Minibinder substitutions against a LytTr DNA-binding domain-containing protein

The target is a LytTr DNA-binding domain-containing protein from Bacteroidota.

Target sequence: MIFKSEGFSRKLLLKDILYFESIGNDIKVALQNEFIMVPKISISELASHLQHKGFLRIHRSFIINQNQVAAISNHEALIGKISIPVGRSFREAFDHFARQFSAKRLF

Starting minibinder sequence: MSAEEEYEYFKEIFDELERAAAPLEDDPRVREILDYALGAFDEVSDAYFEVRAKRMLGEASGEDERRAAALIRRYAEELLRLLREIRRRQ

Folding the sequences together gives this model.
Amino acid sequence: MIFKSEGFSRKLLLKDILYFESIGNDIKVALQNEFIMVPKISISELASHLQHKGFLRIHRSFIINQNQVAAISNHEALIGKISIPVGRSFREAFDHFARQFSAKRLF
Amino acid sequence: MSAEEEYEYFKEIFDELERAAAPLEDDPRVREILDYALGAFDEVSDAYFEVRAKRMLGEASGEDERRAAALIRRYAEELLRLLREIRRRQ
Repeated sequence: MIFKSEGFSRKLLLKDILYFESIGNDIKVALQNEFIMVPKISISELASHLQHKGFLRIHRSFIINQNQVAAISNHEALIGKISIPVGRSFREAFDHFARQFSAKRLF
Repeated sequence: MSAEEEYEYFKEIFDELERAAAPLEDDPRVREILDYALGAFDEVSDAYFEVRAKRMLGEASGEDERRAAALIRRYAEELLRLLREIRRRQ
């Protein structure tokens, strides 16, 4: 996927993205050891483009990569070094993911 | 305490309130308390992540930190009062 950042068009592999965070009018794209800032894109618009690509919006300000989640609780997802809260409006979608996440554990 | 420390403390209280409320899920007052707590979690997380974002941009003032911490602490104290109410119903 191509993102415009700091005057460059950058190619990012979806598998390398941990999460997206809405910051003001911009989006932070979190990678393993760095991040980039993408100006003037809404998180709702981004979620639409990421539909069916293994990403899930769990908070008004966060879209997570489902394949990068290290752990979950009833109200948070641990990704990288941050625990991301589940917003009330996103509860049903998160609970669906959580059932699938728990179903993948080895016995 | 910092905004981050207050946020972590709030989450500990929230978790304890959820656990205490679970066996009383049929009590309308306990359901009302849970609904309030979920709203508080939204407000608290928004406040914390807003100041965190400002920090990332190099724009967080000490006043921003104190304001967020104070808001989070006020919600934590309210949840503690509600937790005591739930425990009295057990």

Both the structures and the changes in binding are computed for each variant, not measured.

Trial 1 applies L38F+F49Y+L57V to the starting design, which is the template until a variant improves on it, and the combination is predicted to disfavor binding. In the template, binder Phe49 rests against target Phe62, Ile82 and Pro85, Leu57 meets target Ile23, and Leu38 grazes target Arg88. All three lie on the binder's second helix. The variant cannot be placed reliably on the target, and no single substitution can be blamed.

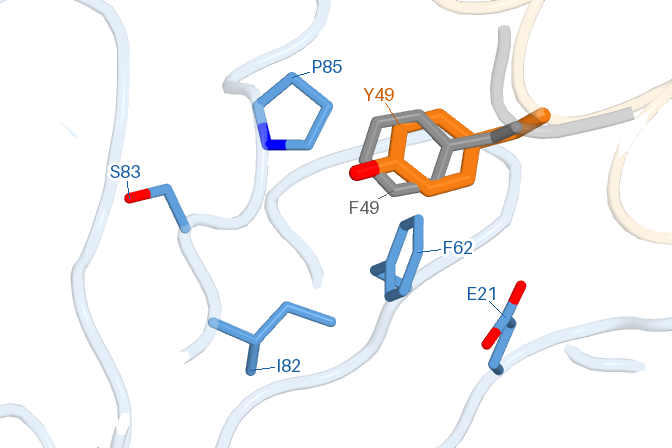
F49Y near target Glu21, Phe62, Ile82, Ser83 and Pro85, with the old side chain in gray, the new one in orange and target residues in blue. In every panel, a dashed line is a polar contact in that particular model; some don't hold up in repeat predictions, and the text doesn't count them.

Once Y7V is introduced in trial 2, the design is predicted to become a weaker binder. Tyr7, on the binder's first helix, only brushes target Glu76 and Pro85, and the variant has no dependable bound structure. Such light contacts do not explain the loss, though the aromatic ring may help support the binder's own fold.

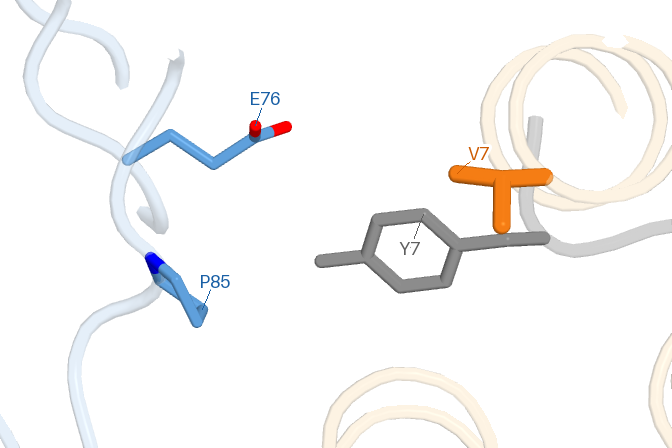
Y7V beside target Glu76 and Pro85.

Here is what Y7T does in trial 3: it lowers predicted affinity. The binder's placement is again uncertain. Threonine has a hydroxyl, as tyrosine does, but shares valine's short, beta-branched shape. Both results at position 7 could reflect the lost ring or the poor fit of beta-branched residues in a helix.

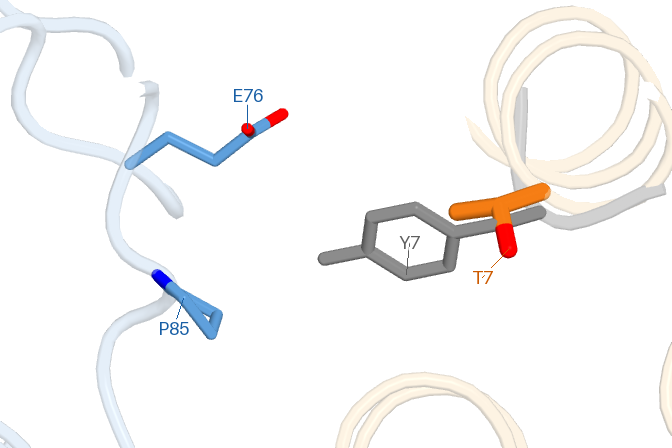
Y7T beside target Glu76 and Pro85.

Modeling of trial 4 suggests that D15T+L38G+F41D loosens binding relative to the template. Binder Asp15 starts with a hydrogen bond to target His75, while Phe41 lies against target His75 and Pro85. The new contacts cannot be assigned with confidence. Aspartate at 41 puts a charge where a nonpolar ring packs, and glycine at 38 may destabilize the helix, so either could contribute.

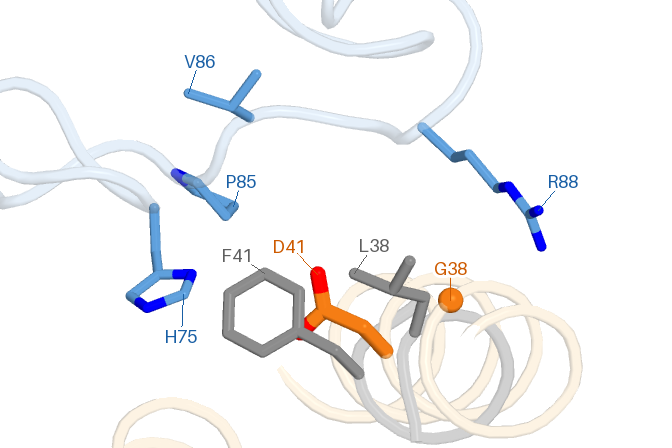
F41D and L38G with target His75, Pro85, Val86 and Arg88.

Applied to the template in trial 5, D46N+F49D+A53D is predicted to disfavor binding strongly. Binder Asp46 ordinarily forms a hydrogen bond to target His59 and a salt bridge to target Arg60, while Phe49 covers the patch around target Phe62 and Ala53 touches target Ile23. No clear binding arrangement emerges for the variant. Placing two carboxylates against nonpolar surfaces is a likely cost, since they would shed water without gaining partners.

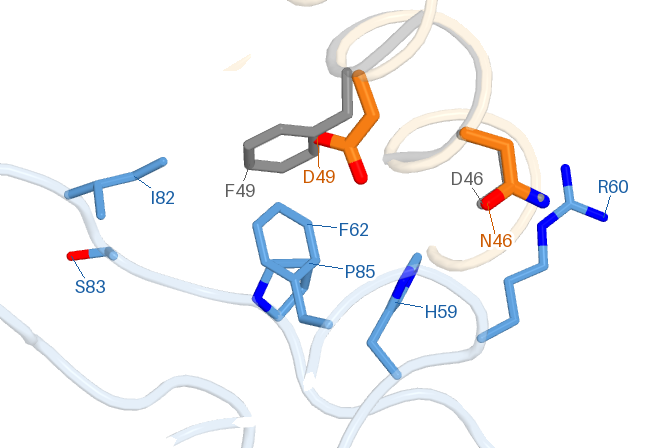
F49D and D46N, overlaid on the template's pose, with target His59, Arg60, Phe62, Ile82 and Pro85.

With D42E+F49D in trial 6, the design becomes a much weaker binder in the prediction. Binder Asp42, which lies against target Arg88, grows longer but keeps its charge, whereas Phe49 loses its ring entirely. The complex is too uncertain to read. F49D is common to this large loss and the previous one, which casts suspicion on it without isolating it.

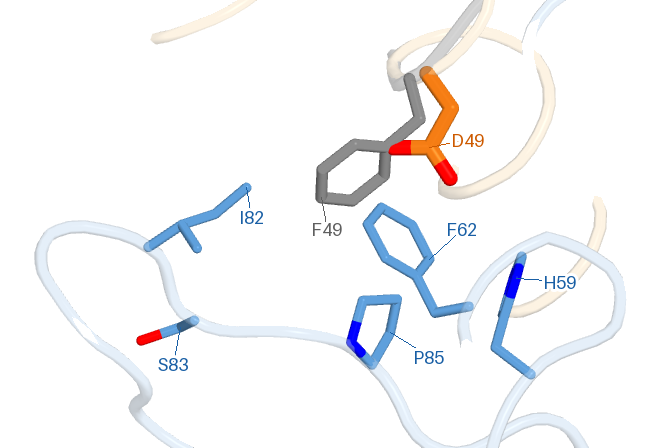
F49D, overlaid on the template's pose, with target His59, Phe62, Ile82, Ser83 and Pro85.

Trial 7 tests S45L alone: it lowers predicted affinity sharply. The small Ser45 on the binder's second helix sits against target Pro85, and with leucine there the binder finds no convincing placement. Although a nonpolar side chain might seem a good match for proline, the likely explanation is that this spot has too little room for leucine.

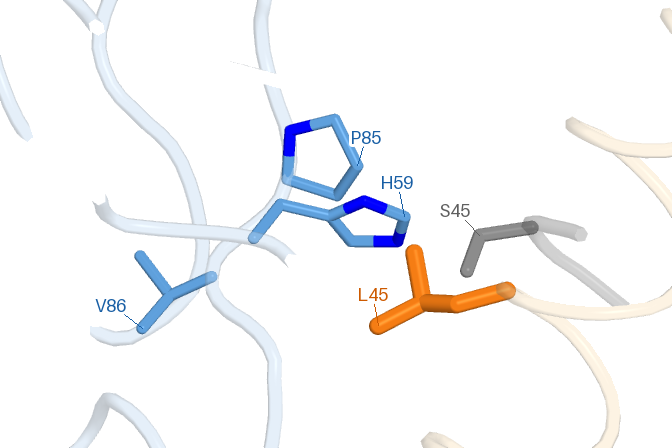
S45L near target His59, Pro85 and Val86.

The modeled complex in trial 8 suggests that M56F tightens binding to the target. Met56, toward the end of the binder's second helix, contacts target Ile23, Lys28 and Phe35. Phenylalanine keeps these partners and also reaches target Met37, while elsewhere binder Glu18 settles against target His75. A broad, rigid ring probably covers this largely nonpolar strand surface better than flexible methionine does. The M56F variant becomes the template.

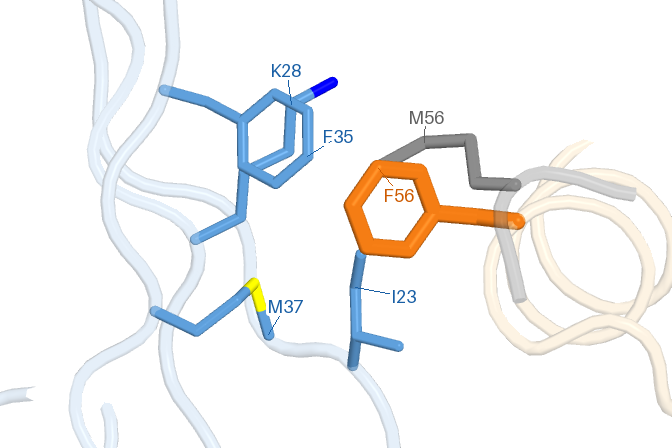
M56F with target Ile23, Lys28, Phe35 and Met37.

Applied to this template in trial 9, E18Y+F41M+R52Y is expected to disfavor binding. Binder position 18 gives up a hydrogen bond to target His75 and leans on target Asn74 and Arg91 instead. Met41 keeps target His75 but misses Pro85, and Tyr52 trades a salt bridge with target Glu21 for glancing contacts. Other contacts shift too, with binder Ser45 replacing Asp46 as the hydrogen-bond partner of target His59. The lost charge pairing and ring packing plausibly outweigh the gains.

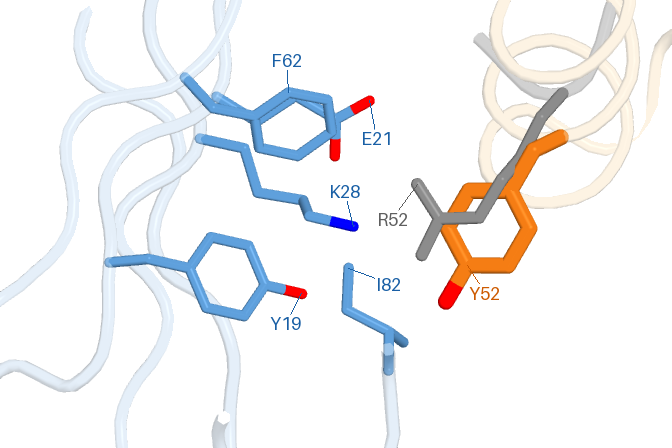
R52Y among target Tyr19, Glu21, Lys28, Phe62 and Ile82.

Once F41I+F49Y is introduced in trial 10, predicted binding becomes far weaker. Binder Ile41 touches target His75 but lacks phenylalanine's contact with Pro85. Tyr49 stays against target Phe62 and Pro85 and bonds to the backbone of Ser83, but leaves Ile82. The hydrogen bond to target His75 also passes from binder Glu18 to Asp15. Thinner packing at both substituted positions may account for the drop.

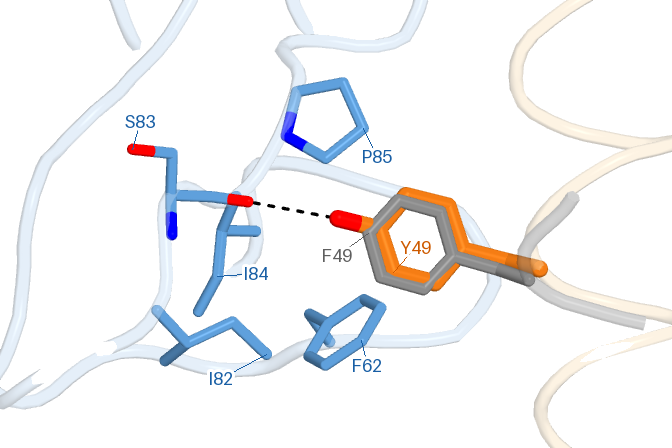
F49Y with target Phe62, Ile82, Ser83, Ile84 and Pro85.

Here is what D15Y+S45T does in trial 11: it raises predicted affinity. Binder Asp15 has no stable partner in the current template, whereas Tyr15 hydrogen-bonds to target Ser73 and Glu76 and lies against both of them and His75. Thr45 keeps serine's contact with target Pro85, though binder Asp46 loses its bond to target His59. Tyrosine's longer reach is an appealing explanation, but the substitutions are not tested separately. Both join M56F in the template.

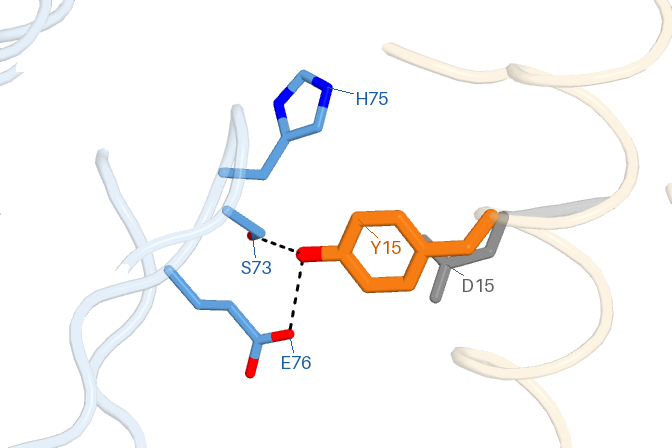
D15Y beside target Ser73, His75 and Glu76.

In trial 12, the modeled complex indicates that D35E+F49Y loosens binding compared with the new template. Binder Asp35 makes no lasting contact here, and the longer Glu35 forms a salt bridge with target Arg88. Tyr49 retains target Phe62 and Pro85 and again bonds to the Ser83 backbone. These contacts look like gains, so they do not by themselves explain the result.

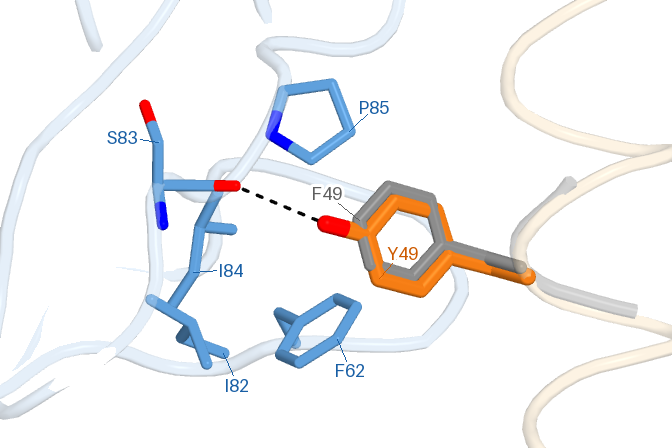
The F49Y substitution of this pair, near target Phe62, Ile82, Ser83 and Pro85.

Applied alone in trial 13, F49Y is predicted to disfavor binding. The ring still meets target Phe62 and Pro85, and the added hydroxyl bonds to the backbone of target Ser83. This isolates tyrosine as unfavorable at binder position 49. Its hydrogen bond may not repay the cost of pulling a hydroxyl out of water, or it may hold the ring at a poorer angle.

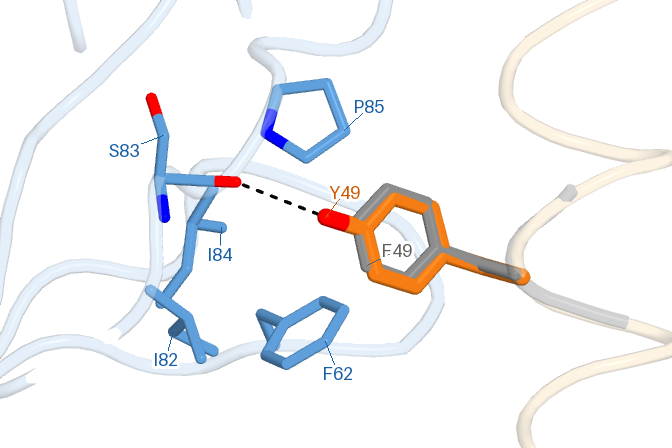
F49Y alone, near target Phe62, Ile82, Ser83 and Pro85.

Once G39T+F41W+D46N is introduced in trial 14, the design is predicted to become a tighter binder. Binder Thr39 hydrogen-bonds to target Arg88, which glycine hardly reaches. Trp41 keeps target His75 and Pro85, adds Glu76, and donates a hydrogen bond to the Val86 backbone, something phenylalanine cannot do. Asn46 gives up the salt bridge with target Arg60 but stays against it and bonds to target His59.

Nearby, binder Leu38 closes on target Arg88 and Thr45 bonds to target His59, while Tyr15 loses its packing against target Ser73. The gain may come from adding hydrogen bonds while preserving aromatic packing, though each substitution's share is unknown. All three are carried into the template.

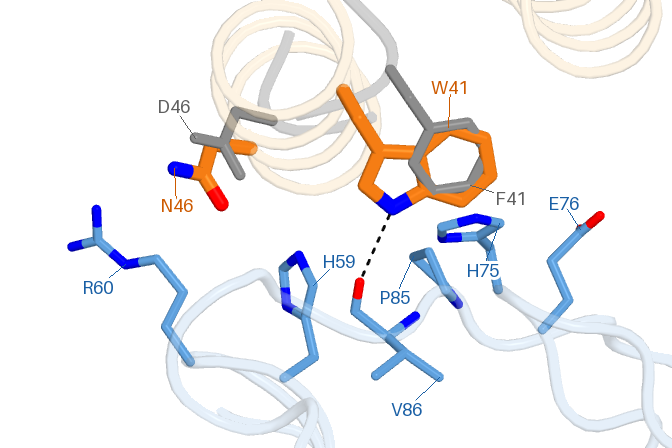
F41W and D46N with target His59, Arg60, His75, Glu76, Pro85 and Val86.

Trial 15 tests Y15S+L38Y+A53V: it lowers computed affinity. Binder Ser15 keeps none of tyrosine's contacts with target Ser73, His75 and Glu76, presumably because it is too short. Tyr38 adds target His75 to leucine's contact with Arg88, and Val53 remains on target Ile23. The salt bridge from binder Arg52 to target Glu21 also disappears. The extra packing at 38 apparently cannot offset these losses.

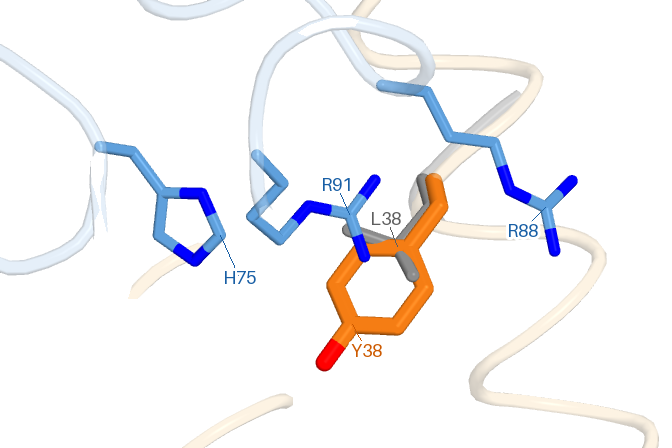
L38Y near target His75, Arg88 and Arg91.

The modeled complex in trial 16 suggests that F14L+T45Q greatly loosens binding. Binder Leu14 still touches target His75, and Gln45 keeps threonine's contacts with target His59 and Pro85 while adding a bond to the Val86 backbone. However, binder Trp41 loses its own bond to that backbone and its contact with target Glu76, and Leu38 comes away from target Arg88. Glutamine may crowd the tryptophan, consistent with the earlier S45L result, although losing the ring at 14 could also matter.

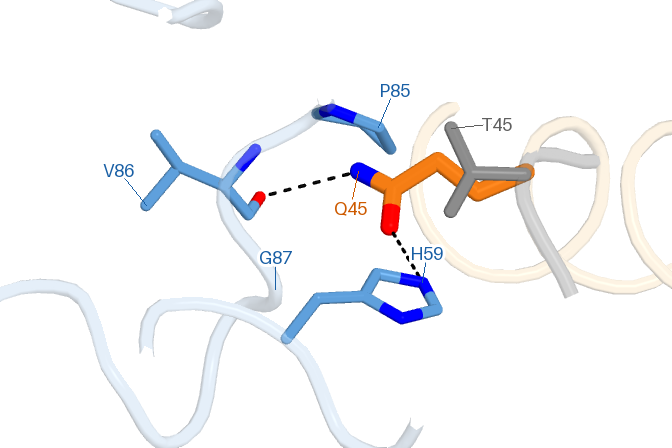
T45Q with target His59, Pro85, Val86 and Gly87.

Applied to the template in trial 17, Y15L+D42W+A53L is predicted to disfavor binding heavily. Leucine cannot make the side-chain hydrogen bonds of binder Tyr15. Asp42, which lies against target Arg88 and bonds to its backbone, gives way to a bulky ring, and Ala53 grows beside target Ile23. With no trustworthy model of the complex, lost hydrogen bonds and crowding remain only possible causes.

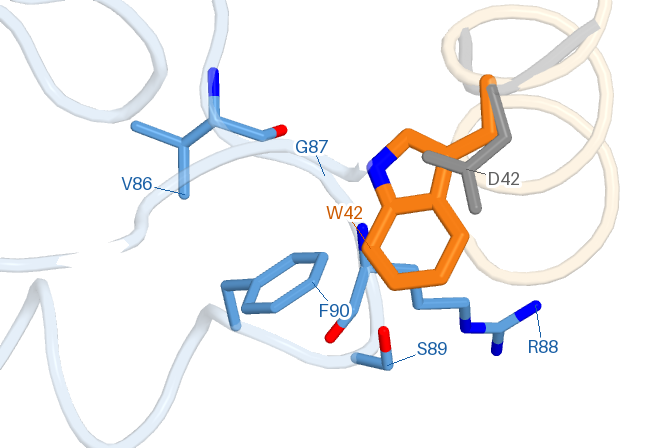
D42W, overlaid on the template's pose, with target Val86, Gly87, Arg88, Ser89 and Phe90.

With D35E+T39D in trial 18, predicted binding becomes neither clearly tighter nor weaker. Binder Asp35 forms a salt bridge with target Arg88 in this template, and Glu35 keeps it while adding a backbone hydrogen bond. Asp39 replaces threonine's hydrogen bond with another salt bridge to the same arginine. More negative charge may offer little to a residue that is already paired. The template stays unchanged.

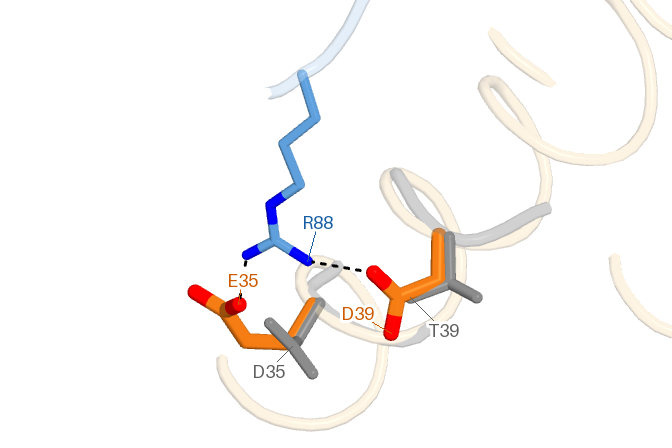
D35E and T39D around target Arg88.

The best design overall is the one from trial 14, which carries D15Y+G39T+F41W+S45T+D46N+M56F and is predicted to bind far better than the start, with a confidently modeled interface.

Final sequence: MSAEEEYEYFKEIFYELERAAAPLEDDPRVREILDYALTAWDEVTNAYFEVRAKRFLGEASGEDERRAAALIRRYAEELLRLLREIRRRQ

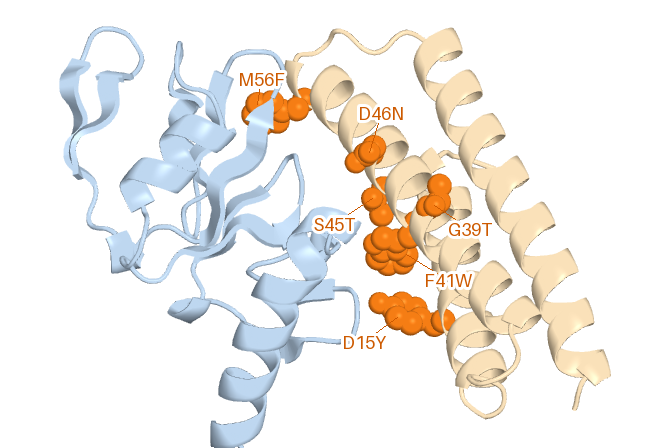
The whole final complex, with the target in pale blue, the binder in pale orange and side chains that differ from the start as orange spheres.

The predictions favor a binder whose second helix lays aromatic side chains along the target: Trp41 against target His75, Glu76 and Pro85, Phe49 against target Phe62 and Pro85, and Phe56 against target Ile23, Lys28 and Met37. Single substitutions support phenylalanine at 49 and 56, while the evidence for Trp41 comes from a combination. On the first helix, they favor keeping Tyr7 and, as part of a pair with Thr45, placing a tyrosine at 15 that reaches target Ser73 and Glu76.

Around these rings, the favored design uses compact polar residues, with binder Thr45 and Asn46 at target His59, and binder Asp35, Thr39 and Asp42 at target Arg88. It retains salt bridges from binder Lys11 to target Glu76 and from binder Arg52 to target Glu21. Binder Phe14 and Glu18 meet target His75, and nonpolar Ala53 and Leu57 cover target Ile23.

The predictions argue against tyrosine at binder position 49, leucine at 45, and valine or threonine at 7. Less directly, they disfavor aspartate at 49, glutamine at 45, nonaromatic residues at 41 and larger residues at 53. Extra negative charge around target Arg88 brings no clear predicted benefit, and a new hydrogen bond does not necessarily improve on a well-placed nonpolar ring.